Designing a minibinder against a MOSC domain protein

The target is a MOSC domain-containing protein from Pseudomonadota, possibly a single domain of it. The binding site is built mostly from loops, with some helix and strand residues.

Target sequence: MQSLPHQSILAKLLAGPVGPGRLTWIGLRPSRKAPMLTPASALFVAGQGIEGDRYKTQRNGPRQVTLIAAEDLAAIASFMGRDVSPELLRRNLVTSRLNLNALKERRILIGEVVLEASGECAPCSQMEANLGPGGYNAVRGRGGLTARIITGGEVRLGDAIERVENWPPPAAT

Starting binder, 78 residues: NRVVAELEQLPYTDEDFREDARNYVDVYRRIARYLSGEDPDDEIFLGATEADLESVDQSMRFILEDAEDENADEAEAQ

Structure prediction before any mutation:
Amino acid sequence: MQSLPHQSILAKLLAGPVGPGRLTWIGLRPSRKAPMLTPASALFVAGQGIEGDRYKTQRNGPRQVTLIAAEDLAAIASFMGRDVSPELLRRNLVTSRLNLNALKERRILIGEVVLEASGECAPCSQMEANLGPGGYNAVRGRGGLTARIITGGEVRLGDAIERVENWPPPAAT
Amino acid sequence: NRVVAELEQLPYTDEDFREDARNYVDVYRRIARYLSGEDPDDEIFLGATEADLESVDQSMRFILEDAEDENADEAEAQ
């Protein structure tokens, strides 16, 4: 059904076209505060996380993957007047040409891997200390997303990233 | 805030969870005081909104979920 009886104008606007984008960087955190590894590919394990990353879960936890847009990193750097690398924010994936705001509460396809956005990465109180004065404000609202892995597989630099369309399914009347 | 109380009461939390919890609880409390007018001059959180508070609350809920997951696994391993 192309037009659902109860679908609002807002729902149609939020479903407007986005992407596809590209995966431009992968980061893994081998242990707490250790320097990040930056491989060309990584294995995503459904319900658990990324192989080699320190995040561990036995009950399908919500922070299995973190994503941030390269455009948001550039904006943060511009606001701060300094370089801001993805390692500084300790995110797993950097995307290009993809509006992550449009992926909130949606599923994301990267190659054969499917993620489900679980929430946003809000800055914590340490962000101001790490970036300097104004750091919290530079990151809030643009700090990226957290996600669960629904379908596992290998993810590689250069992979297309896109919103899974028709998810969540339209509500029935 | 119930999530703040639960985070401060966790018996089985490694230092990573405790540090994360403290950092987000601090942000939550400061934004709440800013929004209520108790601390209207907090320069770090100047211009914060209810949406910012809700975003931090979600982060605290995720930390709590992960800490409870770890605590349940340890209990079952006994």

On the target, Cys121, Ala122, Pro123, Cys124 and Tyr136 offer largely nonpolar surface, with Ser125 adding a hydroxyl. The site also carries positive charge from Arg32, Arg54, Arg59, Arg63, Arg140 and Arg148. The binder faces it with helix 2, helix 3 and the loop between them. All structures and binding effects here are computed, and none has been measured. Each design is made from the best so far, called the working design, and compared with it.

Carrying Phe62Ile, the binder is predicted to attach less firmly. Phe62, on helix 3, rests against the target's Pro62, Arg63, Ser118 and Gly119, whereas the isoleucine version cannot be placed reliably. A broad, flat ring probably covers this surface better than a branched side chain. Phe62 stays.

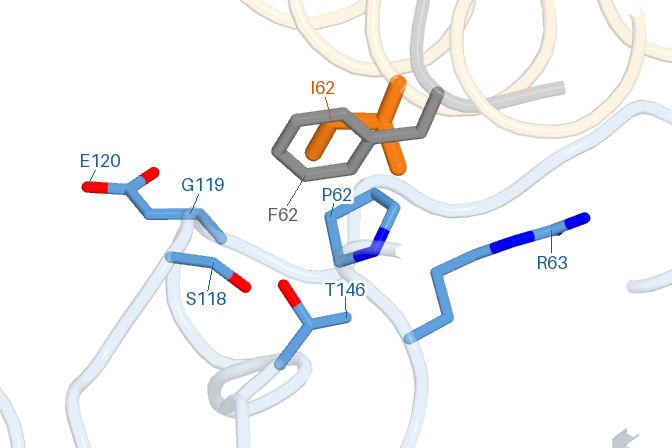
Phe62Ile near target Pro62, Arg63, Ser118 and Gly119, with the old side chain gray, the new one orange and target residues blue. The close-ups each come from a single predicted structure, whose polar contacts are dashed; the discussion ignores those that don't recur across predictions.

Glu15Asp produces about the same predicted binding as the working design. Glu15, on helix 2, only grazes the target's Arg32, and the shorter aspartate holds no lasting contact. There seems to be little to lose here, and the edit is not kept.

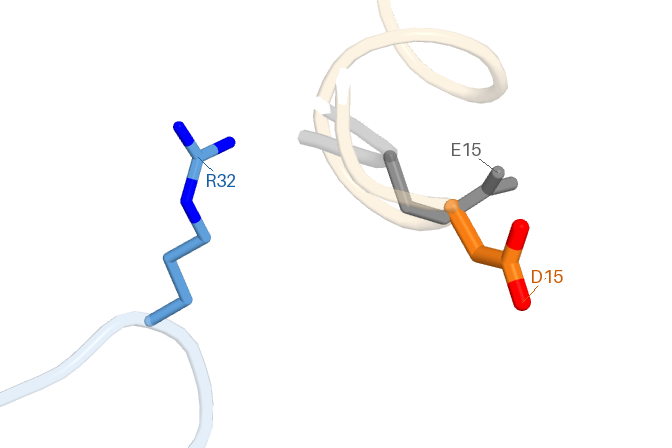
Glu15Asp beside target Arg32.

For Tyr24Phe, Ile44Ala and Glu65Gln together, the computed verdict is much worse binding. Before the edits, binder Tyr24 lies on target residues 122 to 124 and hydrogen-bonds to the Ala122 backbone, Ile44 meets target Glu128, and Glu65 forms a salt bridge with target Arg148. With a hydroxyl, some nonpolar bulk and a charge all removed, the binder finds no dependable position. No single edit can be blamed, and all are dropped.

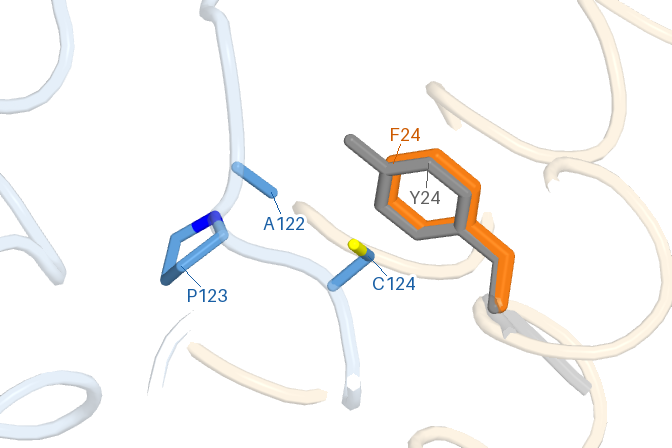
Tyr24Phe, laid onto the earlier pose, with target Ala122, Pro123 and Cys124.

With Ser55Trp, the binder is expected to hold less firmly. Ser55, on helix 3, hydrogen-bonds to the target's Glu120, and the tryptophan version has no trustworthy placement. The large ring may not fit where a small hydroxyl did, so serine remains.

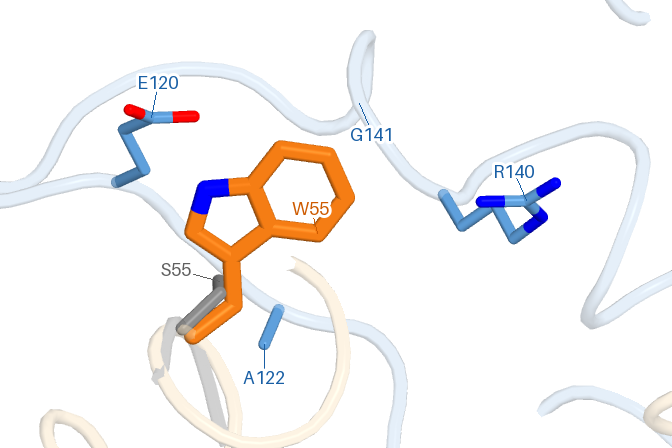
Ser55Trp among target Glu120, Ala122, Arg140 and Gly141.

Asp26Thr produces far looser predicted binding. Asp26, on helix 2, sits against the target's Ser125, and the edited complex is too uncertain to read. Lost negative charge, or threonine's poor fit in helices, could contribute, but the old contact alone does not explain so large a fall. Asp26 is retained.

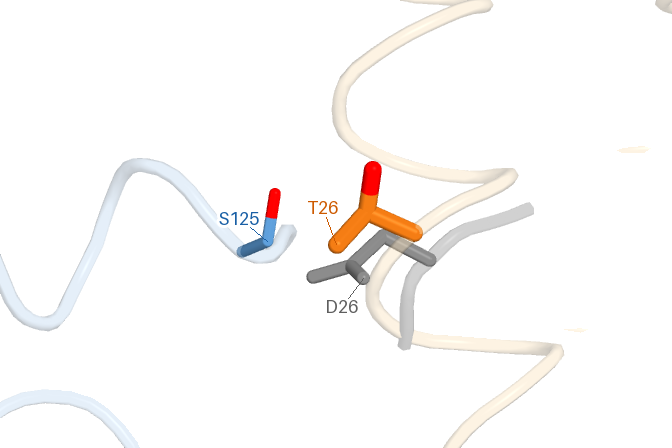
Asp26Thr, overlaid on the earlier pose, beside target Ser125.

The prediction for Ser59Lys is sharply worsened binding. Ser59, on helix 3, lightly brushes the target's Glu120 and Ala122, and with lysine no convincing arrangement emerges. Although Glu120 looks like a partner, a positive charge may be hard to accommodate beside the target's nonpolar loop. The edit is set aside.

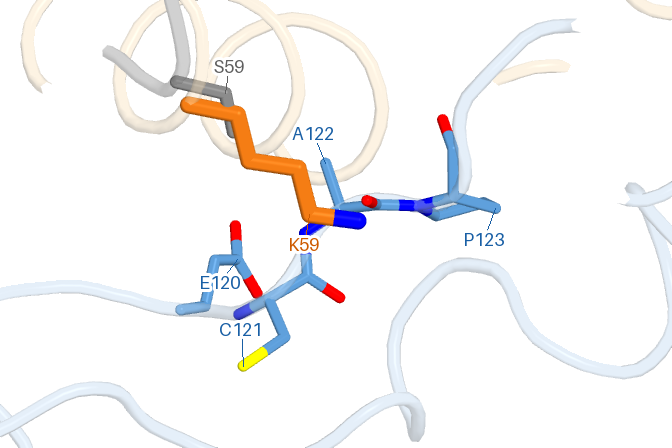
Ser59Lys, overlaid on the earlier pose, with target Glu120, Cys121, Ala122 and Pro123.

Carrying Val56Thr, the binder is predicted to attach more firmly. At this helix 3 position, both side chains make only glancing contact with the target's Ala122 and Tyr136. Threonine keeps valine's shape while swapping a methyl for a hydroxyl, but no new contact accounts for the gain. This becomes the working design.

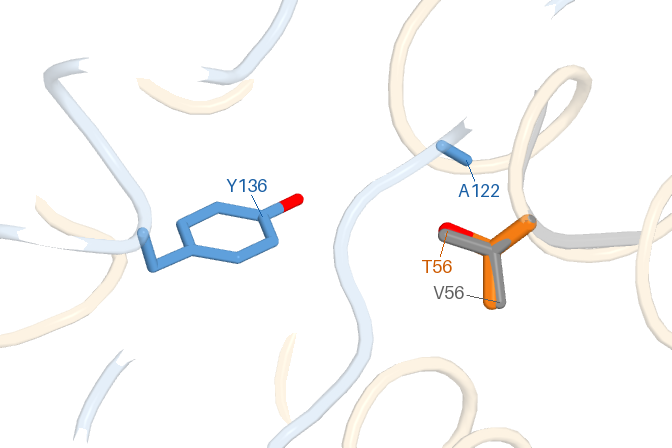
Val56Thr near target Ala122 and Tyr136.

Asp20Leu gives much looser computed binding than the working design. Asp20, on helix 2, is only just in reach of the target's Arg63, though the two form a salt bridge in the starting design. The leucine version cannot be positioned with confidence, suggesting that negative charge matters here even without close pairing. Asp20 stays.

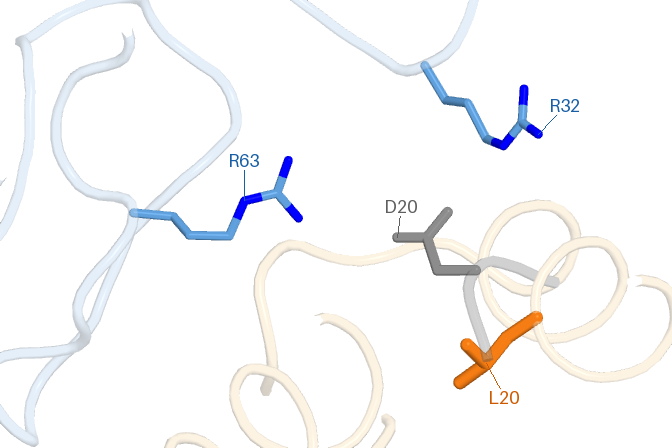
Asp20Leu with target Arg32 and Arg63.

For Val27Leu, modelled binding worsens greatly. Val27, on helix 2, nestles against the target's Cys124, Ser125 and Tyr136, and leucine keeps only the latter two. Binder Asn23 also loses target Cys124, Tyr24 stops packing against target Ala122, and Asp16 loses its salt bridge to target Arg54. The longer side chain seems to nudge the helix out of place, and it is not kept.

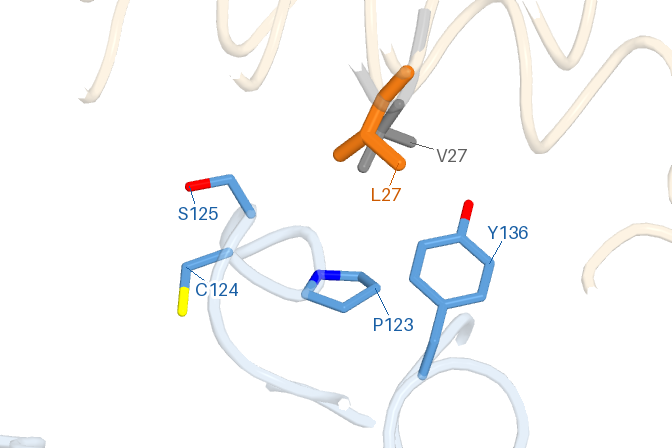
Val27Leu among target Pro123, Cys124, Ser125 and Tyr136.

With Asp52Trp, the binder is expected to attach far less firmly. Asp52, on helix 3, lies against the target's Arg140 and forms a salt bridge with it, while the edited binder has no reliable placement. Tryptophan removes the charge and adds bulk, and either could be responsible. Asp52 remains.

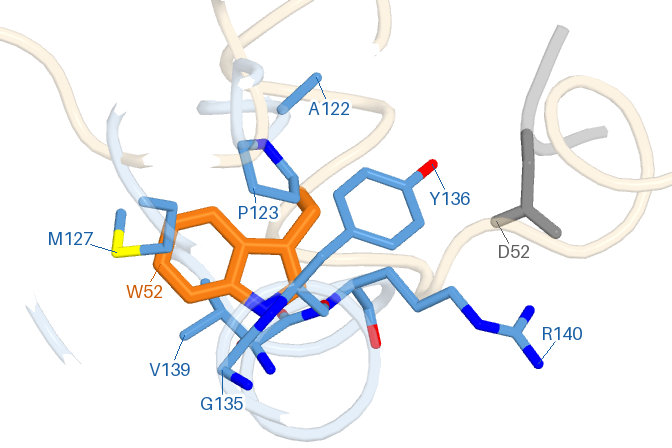
Asp52Trp, laid onto the earlier pose, near target Pro123, Tyr136, Val139 and Arg140.

Glu70His produces tighter predicted binding. Neither residue holds a steady target contact from this helix 3 position. Elsewhere, binder Asp16 gains a backbone hydrogen bond to target Arg32 and Glu76 a salt bridge to target Arg59, while Asp69 stops packing against target Gln58. Any benefit therefore appears indirect. His70 joins Thr56 in the working design.

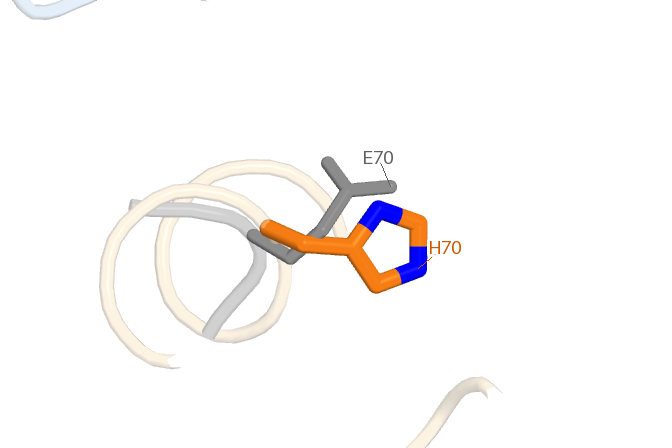
Glu70His, with no target residue close enough to be drawn.

The computed verdict on Val27Thr, Ser59Met and Asp69Asn together is improved binding. Binder Thr27 keeps valine's size and its contact with target Cys124, gives up Tyr136, and hydrogen-bonds to the side chain and backbone of Ser125. Binder Met59 reaches target Cys121, where serine only skimmed the neighboring residues, so length alone is unlikely to explain the earlier lysine result. Binder Asn69 still touches target Arg59 but loses that salt bridge and the hydrogen bonds to target Thr57 and Gln58. Target Ser125 also gains a hydrogen bond from binder Asp26 while losing those with the binder's Asn23 backbone. The credit cannot be divided, and all three edits are carried forward.

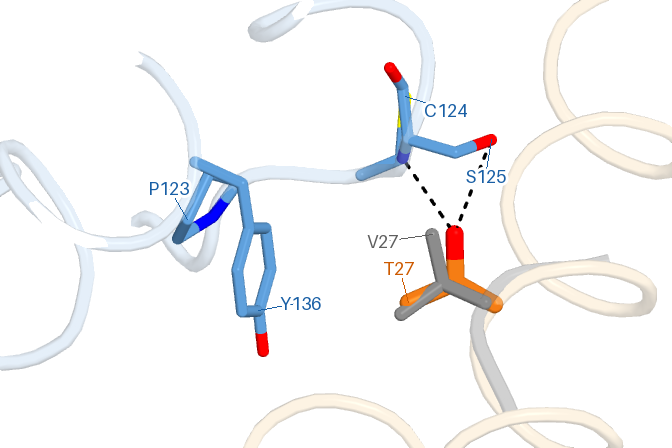
Val27Thr among target Pro123, Cys124, Ser125 and Tyr136.

Carrying Phe45Tyr, Asp52Glu and Ser55Pro, the binder is predicted to hold much less firmly. In the working design, loop residue Phe45 leans on target Ser125 and Tyr136, Asp52 pairs with target Arg140, and Ser55 grazes target Glu120 and Ala122. The edited complex is poorly defined. Proline may distort helix 3, although the added hydroxyl or the longer acid could also hurt. None is kept.

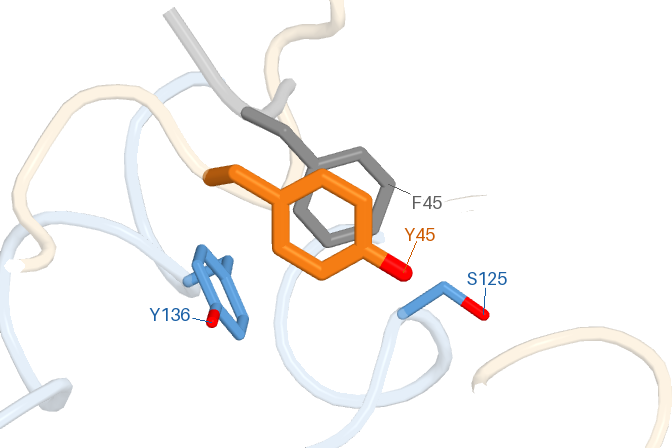
Phe45Tyr, overlaid on the earlier pose, with target Ser125 and Tyr136.

Asp73Gly gives looser modelled binding. Asp73, late in helix 3, forms a salt bridge with the target's Arg59, while glycine makes no lasting contact and tends to destabilize helices. A salt bridge gained between binder Asp20 and target Arg63 apparently does not compensate, and Asp73 stays.

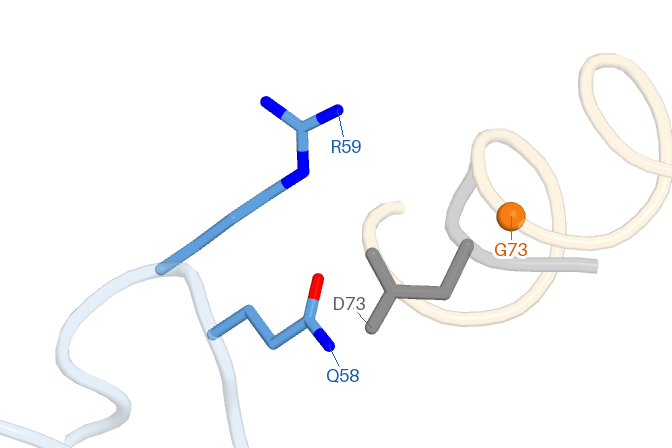
Asp73Gly near target Gln58 and Arg59.

For Asn23Ala, Ile44Tyr and Asp66Met, the prediction is far worse binding. Binder Ala23 still meets target Cys124, and Tyr44 keeps target Glu128 but loses Tyr136. Binder Met66 lies along target Gly61, Pro62 and Arg63, without aspartate's hydrogen bond to Tyr55 or salt bridge to Arg63. Losing these polar links is a plausible cause, but the binder's loop also sheds contacts with target Ser125 and Asn137. The whole set is dropped.

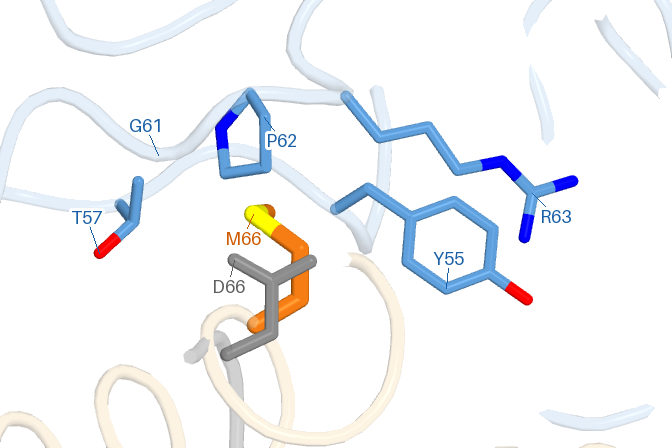
Asp66Met with target Tyr55, Thr57, Gly61, Pro62 and Arg63.

With Phe45Lys, Asp52Ala and Asp66Pro, the binder is expected to attach far less firmly. The edits remove the ring that meets target Tyr136 and the acids that pair with target Arg140 and Arg63, and they put proline inside helix 3. No credible placement results, and any of these changes could be the reason. The working design stands.

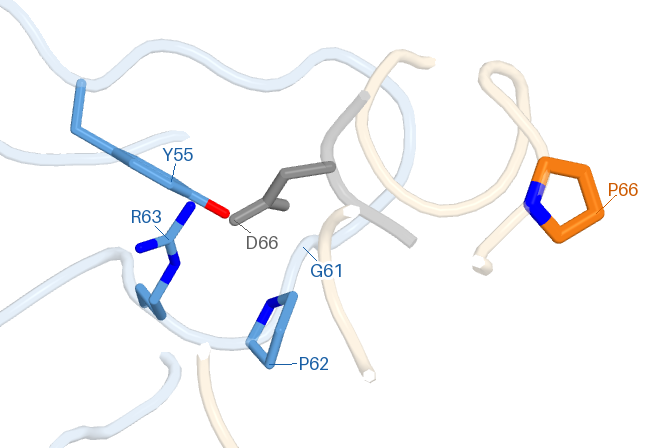
Asp66Pro, laid onto the earlier pose, with target Tyr55, Gly61, Pro62 and Arg63.

Phe17Asp produces tighter predicted binding. Both residues, on helix 2, only brush the target's Arg63. However, binder Asp20 gains a salt bridge to that arginine, Glu19 settles against target Arg32, and His70 hydrogen-bonds to the backbone of target Lys56, while Asp66 loses contact with target Pro62. Extra negative charge may suit this basic region better than an aromatic ring. The edit is kept.

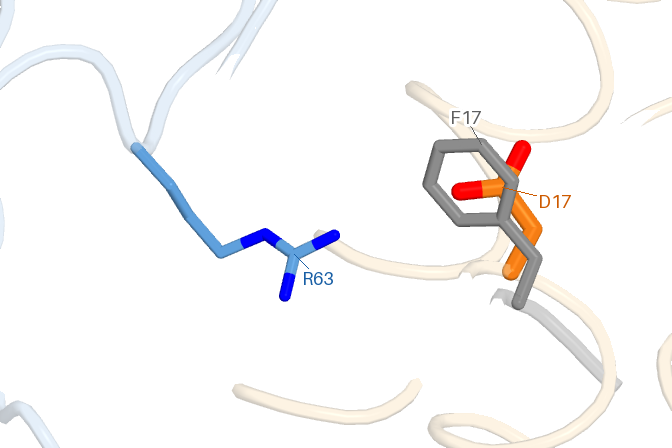
Phe17Asp beside target Arg63.

This last design is the best overall, with a confidently modelled interface and far better predicted binding than the start. It carries Phe17Asp, Val27Thr, Val56Thr, Ser59Met, Asp69Asn and Glu70His.

Final sequence: NRVVAELEQLPYTDEDDREDARNYVDTYRRIARYLSGEDPDDEIFLGATEADLESTDQMMRFILEDAENHNADEAEAQ

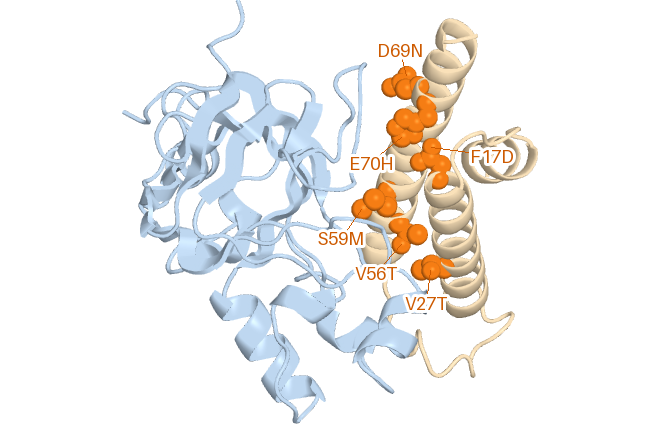
The final complex, with the target pale blue, the binder pale orange and side chains that differ from the start as orange spheres.

The predictions favor a binder that meets the target's arginines with acids. Single edits support keeping binder Asp20, Asp52 and Asp73 and adding Asp17, while Asp16, Glu19, Glu65, Asp66 and Glu76 supply further modelled salt bridges. Not every acid is needed, since the best design does without those at binder positions 69 and 70.

They also favor a close fit around target Cys121 to Ser125 and Tyr136. On the binder, that means Asp26 and a small branched residue at 27, along with Tyr24, Ile44, Phe45 and Met59, although the evidence for these last four comes from contacts and combined edits. Binder position 62 prefers its aromatic ring, and 56 prefers threonine to valine. The changes to avoid are extra bulk at 27, 52 or 55, lysine at 59, threonine at 26, leucine at 20, and probably proline or glycine within helix 3.